# Designing an antibody Fv against a Treponema putidum glutaredoxin family protein

A tryptophan sits in a loop of this glutaredoxin family protein from Treponema putidum, beside a glutamate and near a Cys-Pro-His-Cys motif. The complexes described here are computer models, and every binding outcome is predicted from them rather than measured.

Target: MKFDMDKIRIEVYTMTTCPHCPPVKAYCEDLPCSKVFFDETDPQFEERAKKLGVEWVPVVFVFSDKGERLGKYSSVEELKEAGF

Starting Fv: VH: QVQLQQSDAELVKPGASVKISCKASGYSFTFSLIHWAKQKPEQGLEWIGYIDPDDGETKYNEKFKGKATLTADKSSSTAYMQLNSLTSEDSAVYFCKRWLEPHWGQGTTLTVSS VL: DIQMTQSPASLSVSVGETVTITCRASENADNNIAWYQQKQGKSPQLLVYAASILQDGVPSRFSGSGSGTQYSLKINSLQSEDFGSYYCQHSDEGIKTFGGGTRLEIK

This is the structural model for those sequences.
């Protein structure tokens, strides 16, 4: 088991015009961890995405309970390979 | 459907200025940065910079500071790039591109006659 | 600024062959690598993003791989429509750096 789901938080970045974003979003909604979803309609989206170096959507960042970035994944396949 | 429609090819004289447009449709124009890139014949792509249409914030590749000026008009959903003091080195195809998604304009060919 | 060194600059190959194009970054690129195909007179078309994720509609004979400073695009069983130019691109905080390109020609 790569991650303790009780001790991580994920941030999911998408855009409403992105046709590949819904499958990742749906997959992450079913995960048993803390999570938050951002898209371009959120006033904080641009600032957050720039600081994290988001260059494509969808992307999922995994953080520890101390705020350390533990992972970065852009597909359901990558998430499954990481143990999600 | 997201589309970026660029202005037509330009033929200009050395020393002049030109303004290339990139009209966006199919999304909320102010929600996404617009990037610009240059491609000379037989050479690769060079990034010029971006503009945030919401507040006018820009960031430039240092090579293009003073050469390129990026602006945006919210009311027409159009981004613009002005190129100043044109020389033959500015002859190229210029592209606009939406941030975070693979939507490119069709390109605008600039020819500086000399 | 990160530098992207793409190789080879050109290749002459036959349909059915396997091709590998590489990009080396001057520092860790954190998988922020995209691969584009460009036909003459057209805008670049995204093939692979995030180093290894195939864009929708791109044939499975294309694949991306790599991490850190070394990245590759592989084309298995080359088809006639695959000839053209290929570029890698690094992106970070909105700053984009392109590789020098690879022209893929029919032998």
């Amino acid at each position: 088991m790569k991650f303790d789901m009780d001790k991580i938080r994920i941030e999911v970045y998408t855009m409403t015009t992105c046709p590949h974003c819904p499958p990742v979003k749906a997959y992450c909604e079913d995960l048993p961890c803390s999570k938050v979803f951002f898209d371009e309609t959120d006033p904080q989206f641009e600032e957050r995405a720039k600081k994290l170096g988001v260059e494509w959507v969808p992307v999922v960042f995994v953080f520890s309970d101390k705020g350390e970035r533990l992972g970065k994944y852009s597909s359901v396949e990558e998430l499954k390979e990481a143990g999600f | 459907q997201v589309q970026l429609q660029q202005s037509d090819a330009e033929l200009v004289k050395p020393g002049a200025s030109v303004k290339i447009s990139c009209k966006a449709s199919g999304y909320s124009f102010t929600f996404s940065l617009i990037h610009w890139a240059k491609q000379k014949p037989e050479q690769g792509l060079e990034w010029i910079g971006y503009i945030d249409p919401d507040d006018g914030e820009t960031k430039y590749n240092e090579k293009f500071k003073g050469k390129a000026t990026l602006t945006a008009d919210k009311s027409s959903s159009t981004a613009y790039m002005q190129l100043n003091s044109l020389t033959s080195e500015d002859s190229a195809v210029y592209f606009c591109k939406r941030w975070l998604e693979p939507h490119w304009g069709q390109g605008t060919t600039l020819t500086v006659s000399s | 600024d990160i530098q992207m060194t793409q190789s080879p600059a050109s290749l002459s190959v036959s349909v059915g062959e396997t091709v590998t194009i590489t990009c080396r970054a001057s520092e860790n690129a954190d998988n922020n690598i995209a691969w584009y195909q460009q036909k003459q007179g057209k805008s670049p078309q995204l093939l692979v993003y995030a180093a290894s994720i195939l864009q929708d509609g791109v044939p499975s004979r294309f694949s991306g791989s790599g991490s850190g400073t070394q990245y590759s695009l592989k084309i298995n069983s080359l088809q006639s429509e695959d000839f053209g130019s290929y570029y890698c691109q690094h992106s970070d905080e909105g700053i984009k750096t392109f590789g020098g390109g690879t022209r893929l020609e029919i032998k």

Numbering runs sequentially along each chain. Binder residues are marked VH or VL; all others belong to the target. Each candidate is built on the incumbent, the best design so far, and compared with it.

## VH E101G and VL S91L

Problem: Which binds more strongly, the incumbent or a candidate with VH E101G and VL S91L?

Solution: The incumbent, by prediction. In CDR-H3, VH Glu101 lies against Met15, Thr17 and Cys18, hydrogen-bonding to Thr17; in CDR-L3, VL Ser91 meets Glu55. Glycine removes one side chain and leucine enlarges the other, but the candidate has no reliable pose to show which matters.

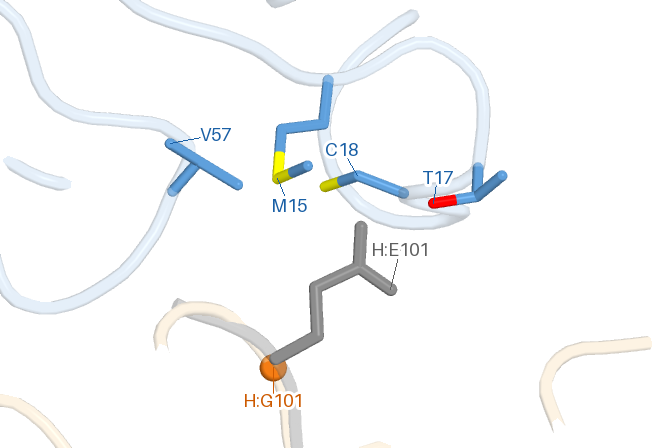
VH E101G near Met15, Thr17, Cys18 and Val57, with the old side chain gray, the new one orange and target residues blue. Here and below, any dashes link polar atoms that lie close in one sampled model; only those that persist from model to model count as bonds in the text.

## VH L100N

Problem: Is VH L100N bad news for binding?

Solution: Yes, predicted binding suffers. VH Leu100 nestles among Met15, Phe45, Val54, Glu55 and Trp56. The candidate cannot be placed with confidence, but polar asparagine probably suits this largely hydrophobic pocket poorly. Leucine stays.

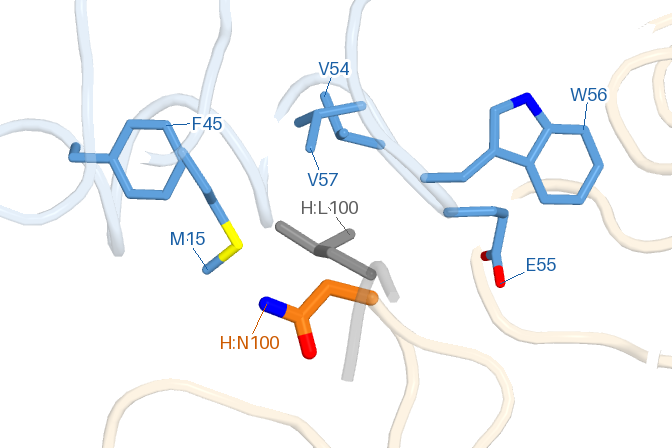
VH L100N among Met15, Phe45, Val54, Glu55 and Trp56.

## VL N32D and I53N

Problem: True or false: VL N32D with I53N costs some binding.

Solution: False; predicted binding rises, and both substitutions are kept. In CDR-L1, VL Asp32 still touches Trp56 and turns a hydrogen bond with Lys72 into a salt bridge. In CDR-L2, VL Asn53 trades packing on Ser74 for hydrogen bonds to Ser75 and Glu78. Both suit their polar neighbors, and either could explain the gain.

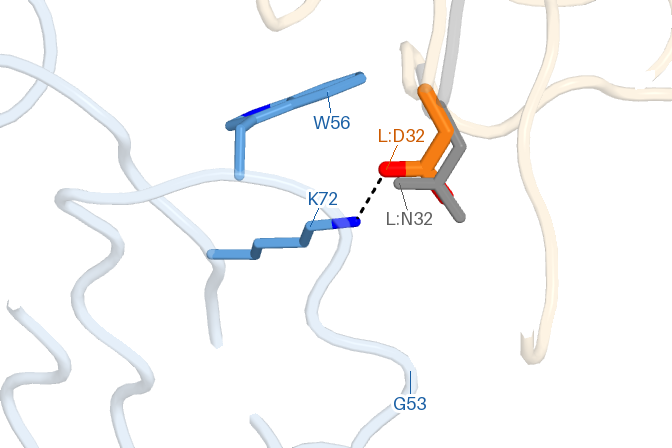
VL N32D near Gly53, Trp56 and Lys72.

## VL D92E

Problem: Does VL D92E make the binder less effective?

Solution: No; it is predicted to be about equally effective. VL Asp92 sits near the like-charged Glu55, which the longer glutamate only grazes. The charge is unchanged, and the incumbent stands.

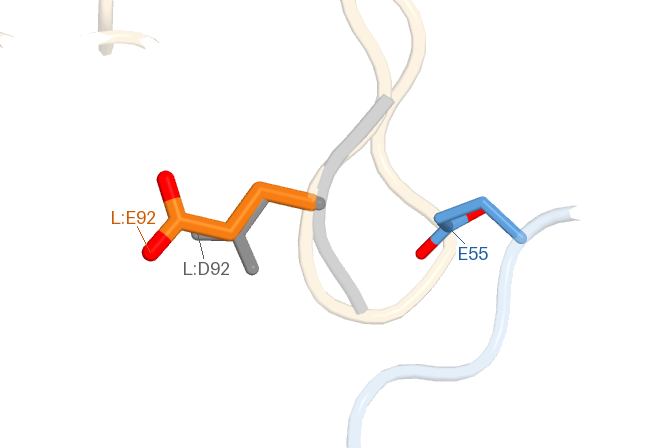
VL D92E beside Glu55.

## VL D32R

Problem: Would VL D32R make binding worse or better?

Solution: Much worse, in the prediction. VL Asp32 pairs with Lys72 and touches Trp56. No dependable pose emerges with arginine, whose positive charge would plausibly repel Lys72 and nearby Arg69. Aspartate stays.

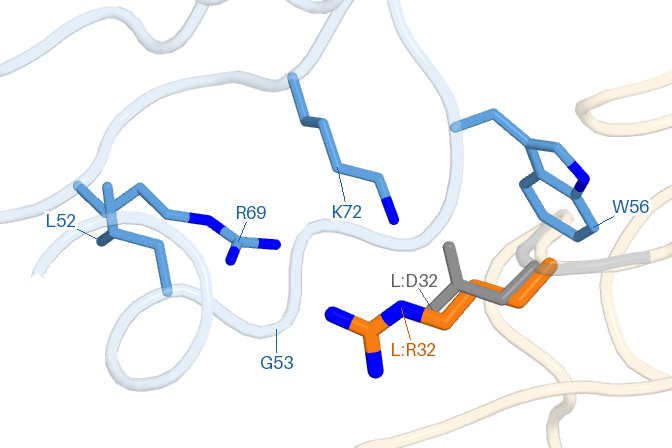
VL D32R near Trp56, Arg69 and Lys72.

## VL G94L

Problem: Set VL G94L against the incumbent: which binds more strongly?

Solution: The candidate appears far stronger in the model and takes over. VL Gly94 hardly reaches Glu55, whereas leucine packs against Lys50 and Gly53 and makes a backbone hydrogen bond to Glu55. It probably fills space that glycine leaves empty. Elsewhere, VH Trp99 gains a hydrogen bond to the Val54 backbone, while VH Arg98 loses one to Thr17.

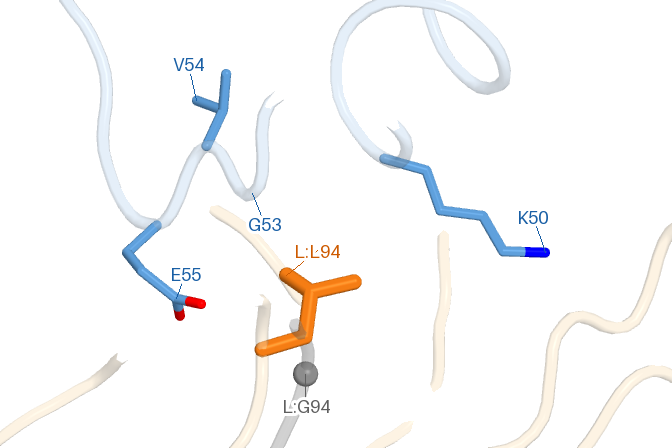
VL G94L near Lys50, Gly53, Val54 and Glu55.

## VL K96Y

Problem: Does VL K96Y spell trouble for binding?

Solution: No, predicted binding improves, and tyrosine is kept. VL Lys96 forms a salt bridge with Glu55; tyrosine both hydrogen-bonds to that residue and packs against it. VL Leu94 loses its backbone bond, but VH Lys97 now pairs with Glu55, and VL Asp30 with Lys72. The gain may come from adding packing while Glu55 retains a positive partner.

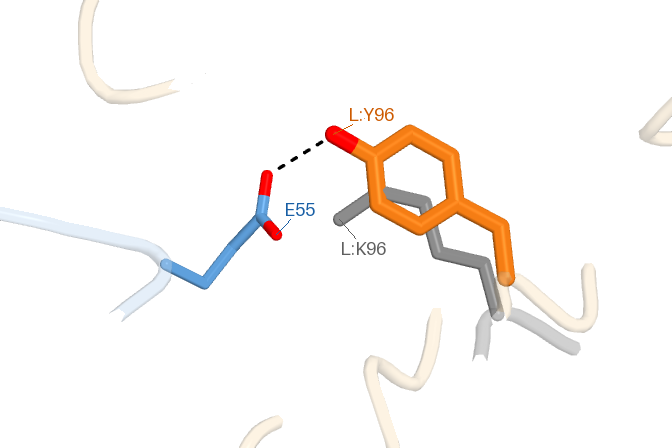
VL K96Y beside Glu55.

## VH S32L, VH E101L and VL Q55E

Problem: True or false: combining VH S32L, VH E101L and VL Q55E sacrifices binding.

Solution: False; the model shows a gain, and all three carry forward. In CDR-H1, VH Leu32 reaches Met15, where serine has no stable contact. VH Leu101 gives up the Thr17 hydrogen bond and packs against Met15, Cys18 and Val57. VL residue 55 only brushes His20 either way. VH Leu100 also gains a backbone-to-backbone bond with Glu55. Better hydrophobic coverage is a likely explanation, though no substitution is tested alone.

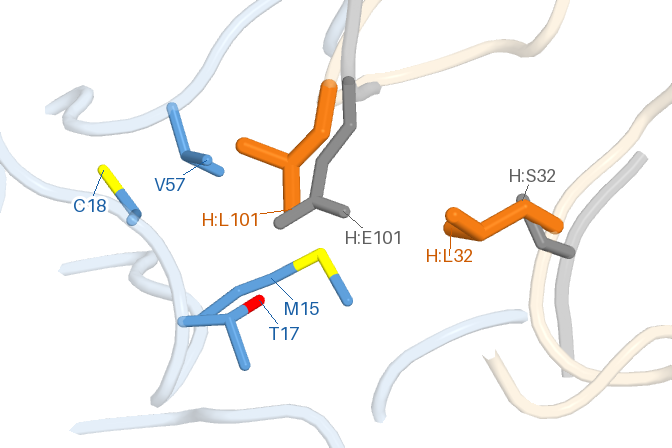
VH E101L and S32L near Met15, Thr17, Cys18 and Val57.

## VL E93T

Problem: Does VL E93T leave the binder less effective?

Solution: No; predicted binding is about the same. Threonine rests against Gly53, which VL Glu93 scarcely touches, but the extra contact apparently adds little. The incumbent remains.

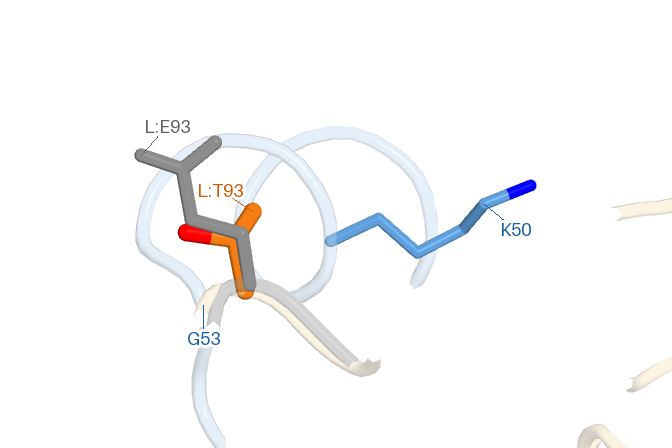
VL E93T near Lys50 and Gly53.

## VH D52E, VL D32S and VL N53Y

Problem: Would VH D52E, VL D32S and VL N53Y together help or hurt?

Solution: They are predicted to hurt badly and are dropped. In CDR-H2, VH Glu52 keeps aspartate's salt bridge to Lys50 and its uneasy closeness to Glu46. VL Ser32 reduces the Lys72 salt bridge to a hydrogen bond. VL Tyr53 still bonds to Glu78 and adds contacts with Ser74 and Ser75. Elsewhere, VH Phe31 leaves Glu40 and VH Leu32 leaves Met15. The lost charge pair may contribute, but the causes cannot be separated.

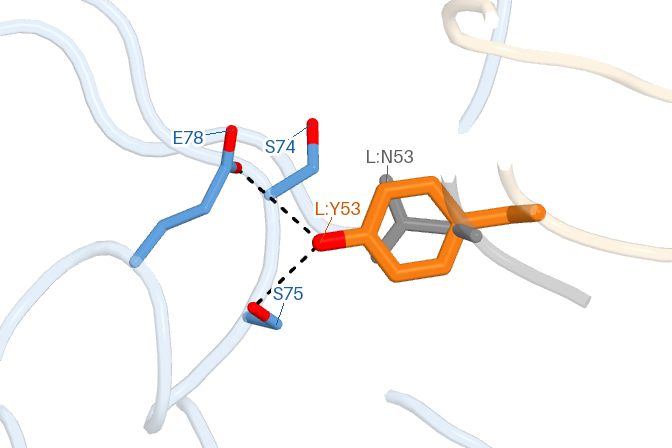
VL N53Y near Ser74, Ser75 and Glu78.

## VH L32I and D52Y

Problem: Which binds more strongly, the incumbent or a candidate with VH L32I and D52Y?

Solution: The incumbent, by a wide predicted margin. Branched VH Ile32 loses leucine's contact with Met15 and merely skims Glu46. VH Tyr52 lies against Lys50 but cannot form aspartate's salt bridge. Either loss could outweigh the relief of removing an acid near Glu46.

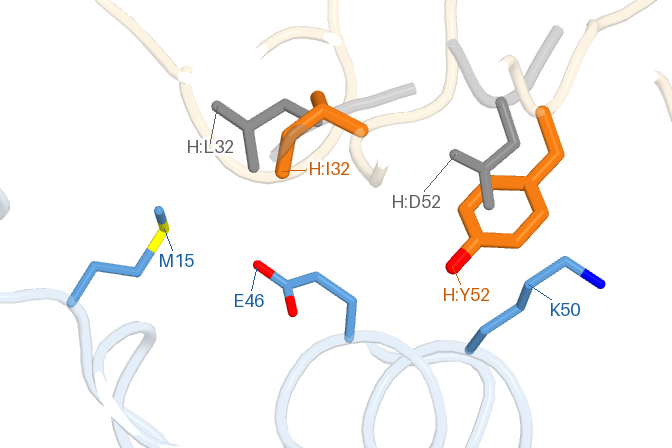
VH D52Y and L32I near Met15, Glu46 and Lys50.

## VH L101D, VL N53I and VL Y96L

Problem: Are VH L101D, VL N53I and VL Y96L bad news together?

Solution: Yes, predicted binding falls sharply, so none is kept. VH Asp101 abandons leucine's contacts with Met15, Cys18 and Val57. VL Ile53 exchanges the Glu78 hydrogen bond for packing on Ser74 and Ser75, and VL Leu96 loses tyrosine's hold on Glu55. A charge facing a hydrophobic patch and two nonpolar side chains facing acids could each contribute.

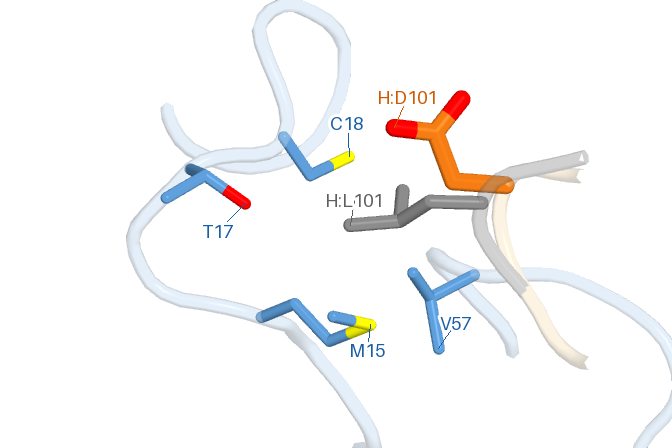
VH L101D near Met15, Thr17, Cys18 and Val57.

## VL A50F

Problem: True or false: VL A50F costs some binding.

Solution: True, predicted binding drops, and alanine stays. VL Ala50 packs against Trp56; phenylalanine also reaches Val59 and Ser74. However, VL Ser52 and VL Asn53 both lose hydrogen bonds to Glu78, suggesting that the ring displaces CDR-L2.

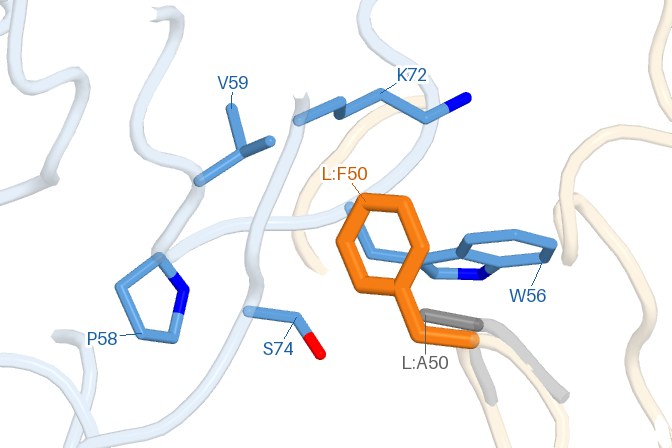
VL A50F near Trp56, Val59 and Ser74.

## VL I33L

Problem: Does VL I33L render the binder less effective?

Solution: No; the prediction is essentially level. Both similarly sized side chains make only glancing contact with Trp56, and the incumbent holds.

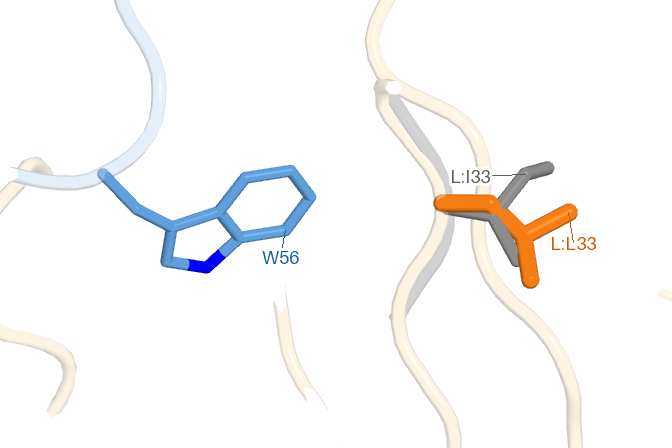
VL I33L near Trp56.

## VL S52Y and L94A

Problem: Would VL S52Y with L94A make binding worse or better?

Solution: Worse, according to the model, so neither is adopted. VL Tyr52 loses serine's hydrogen bond to Glu78. VL Ala94 gives up leucine's packing on Lys50 and Gly53 and just grazes Glu55. That echoes glycine at this position, though both substitutions may matter.

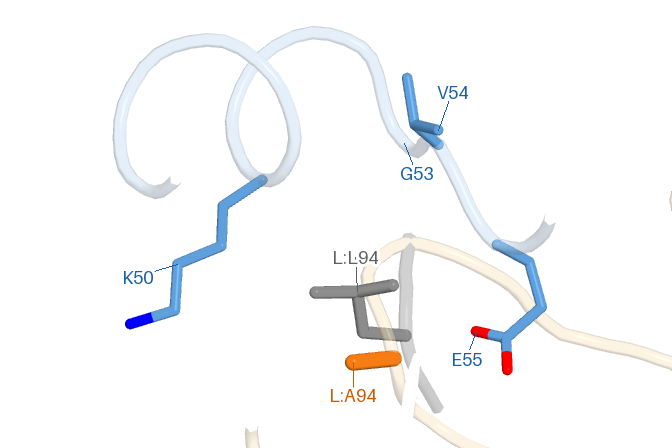
VL L94A near Lys50, Gly53, Val54 and Glu55.

## What the predictions favor

The best design carries VH S32L and E101L with VL N32D, I53N, Q55E, G94L and K96Y. Its interface is confidently modeled, and its predicted binding is far better than that of the starting Fv.

Best design: VH: QVQLQQSDAELVKPGASVKISCKASGYSFTFLLIHWAKQKPEQGLEWIGYIDPDDGETKYNEKFKGKATLTADKSSSTAYMQLNSLTSEDSAVYFCKRWLLPHWGQGTTLTVSS VL: DIQMTQSPASLSVSVGETVTITCRASENADNDIAWYQQKQGKSPQLLVYAASNLEDGVPSRFSGSGSGTQYSLKINSLQSEDFGSYYCQHSDELIYTFGGGTRLEIK

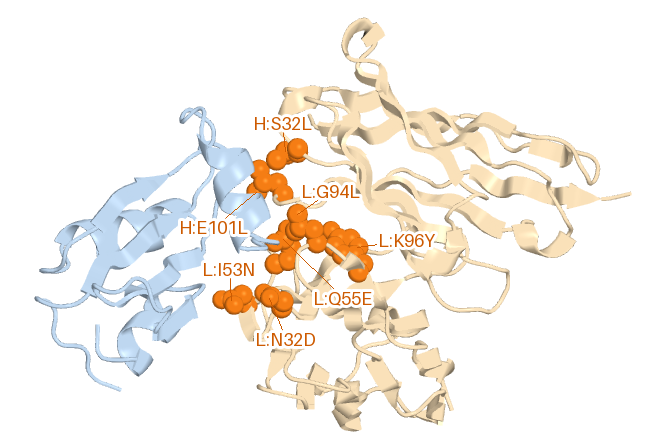
The whole complex, with the target pale blue, the binder pale orange and side chains that differ from the start as orange spheres.

The predictions favor a hydrophobic center: VH Leu100 between Met15, Phe45 and Trp56, with VH Trp99 alongside and VL Leu94 against Lys50 and Gly53. Leucines at VH 32 and 101 extend the coverage of Met15, although their evidence comes from combined substitutions.

Around that center, the models favor polar partners: VL Asp32 for Lys72, VH Asp52 for Lys50, VL Tyr96 and VH Lys97 for Glu55, and VL Ser52 and Asn53 for Glu78. The changes tried at VL 33, 92 and 93 make little difference.

They argue against a polar side chain at VH 100, positive charge at VL 32, a bulky ring at VL 50 and a tiny residue at VL 94. Less certainly, they disfavor glycine or an acid at VH 101, and added packing that costs a salt bridge or hydrogen bond at the rim.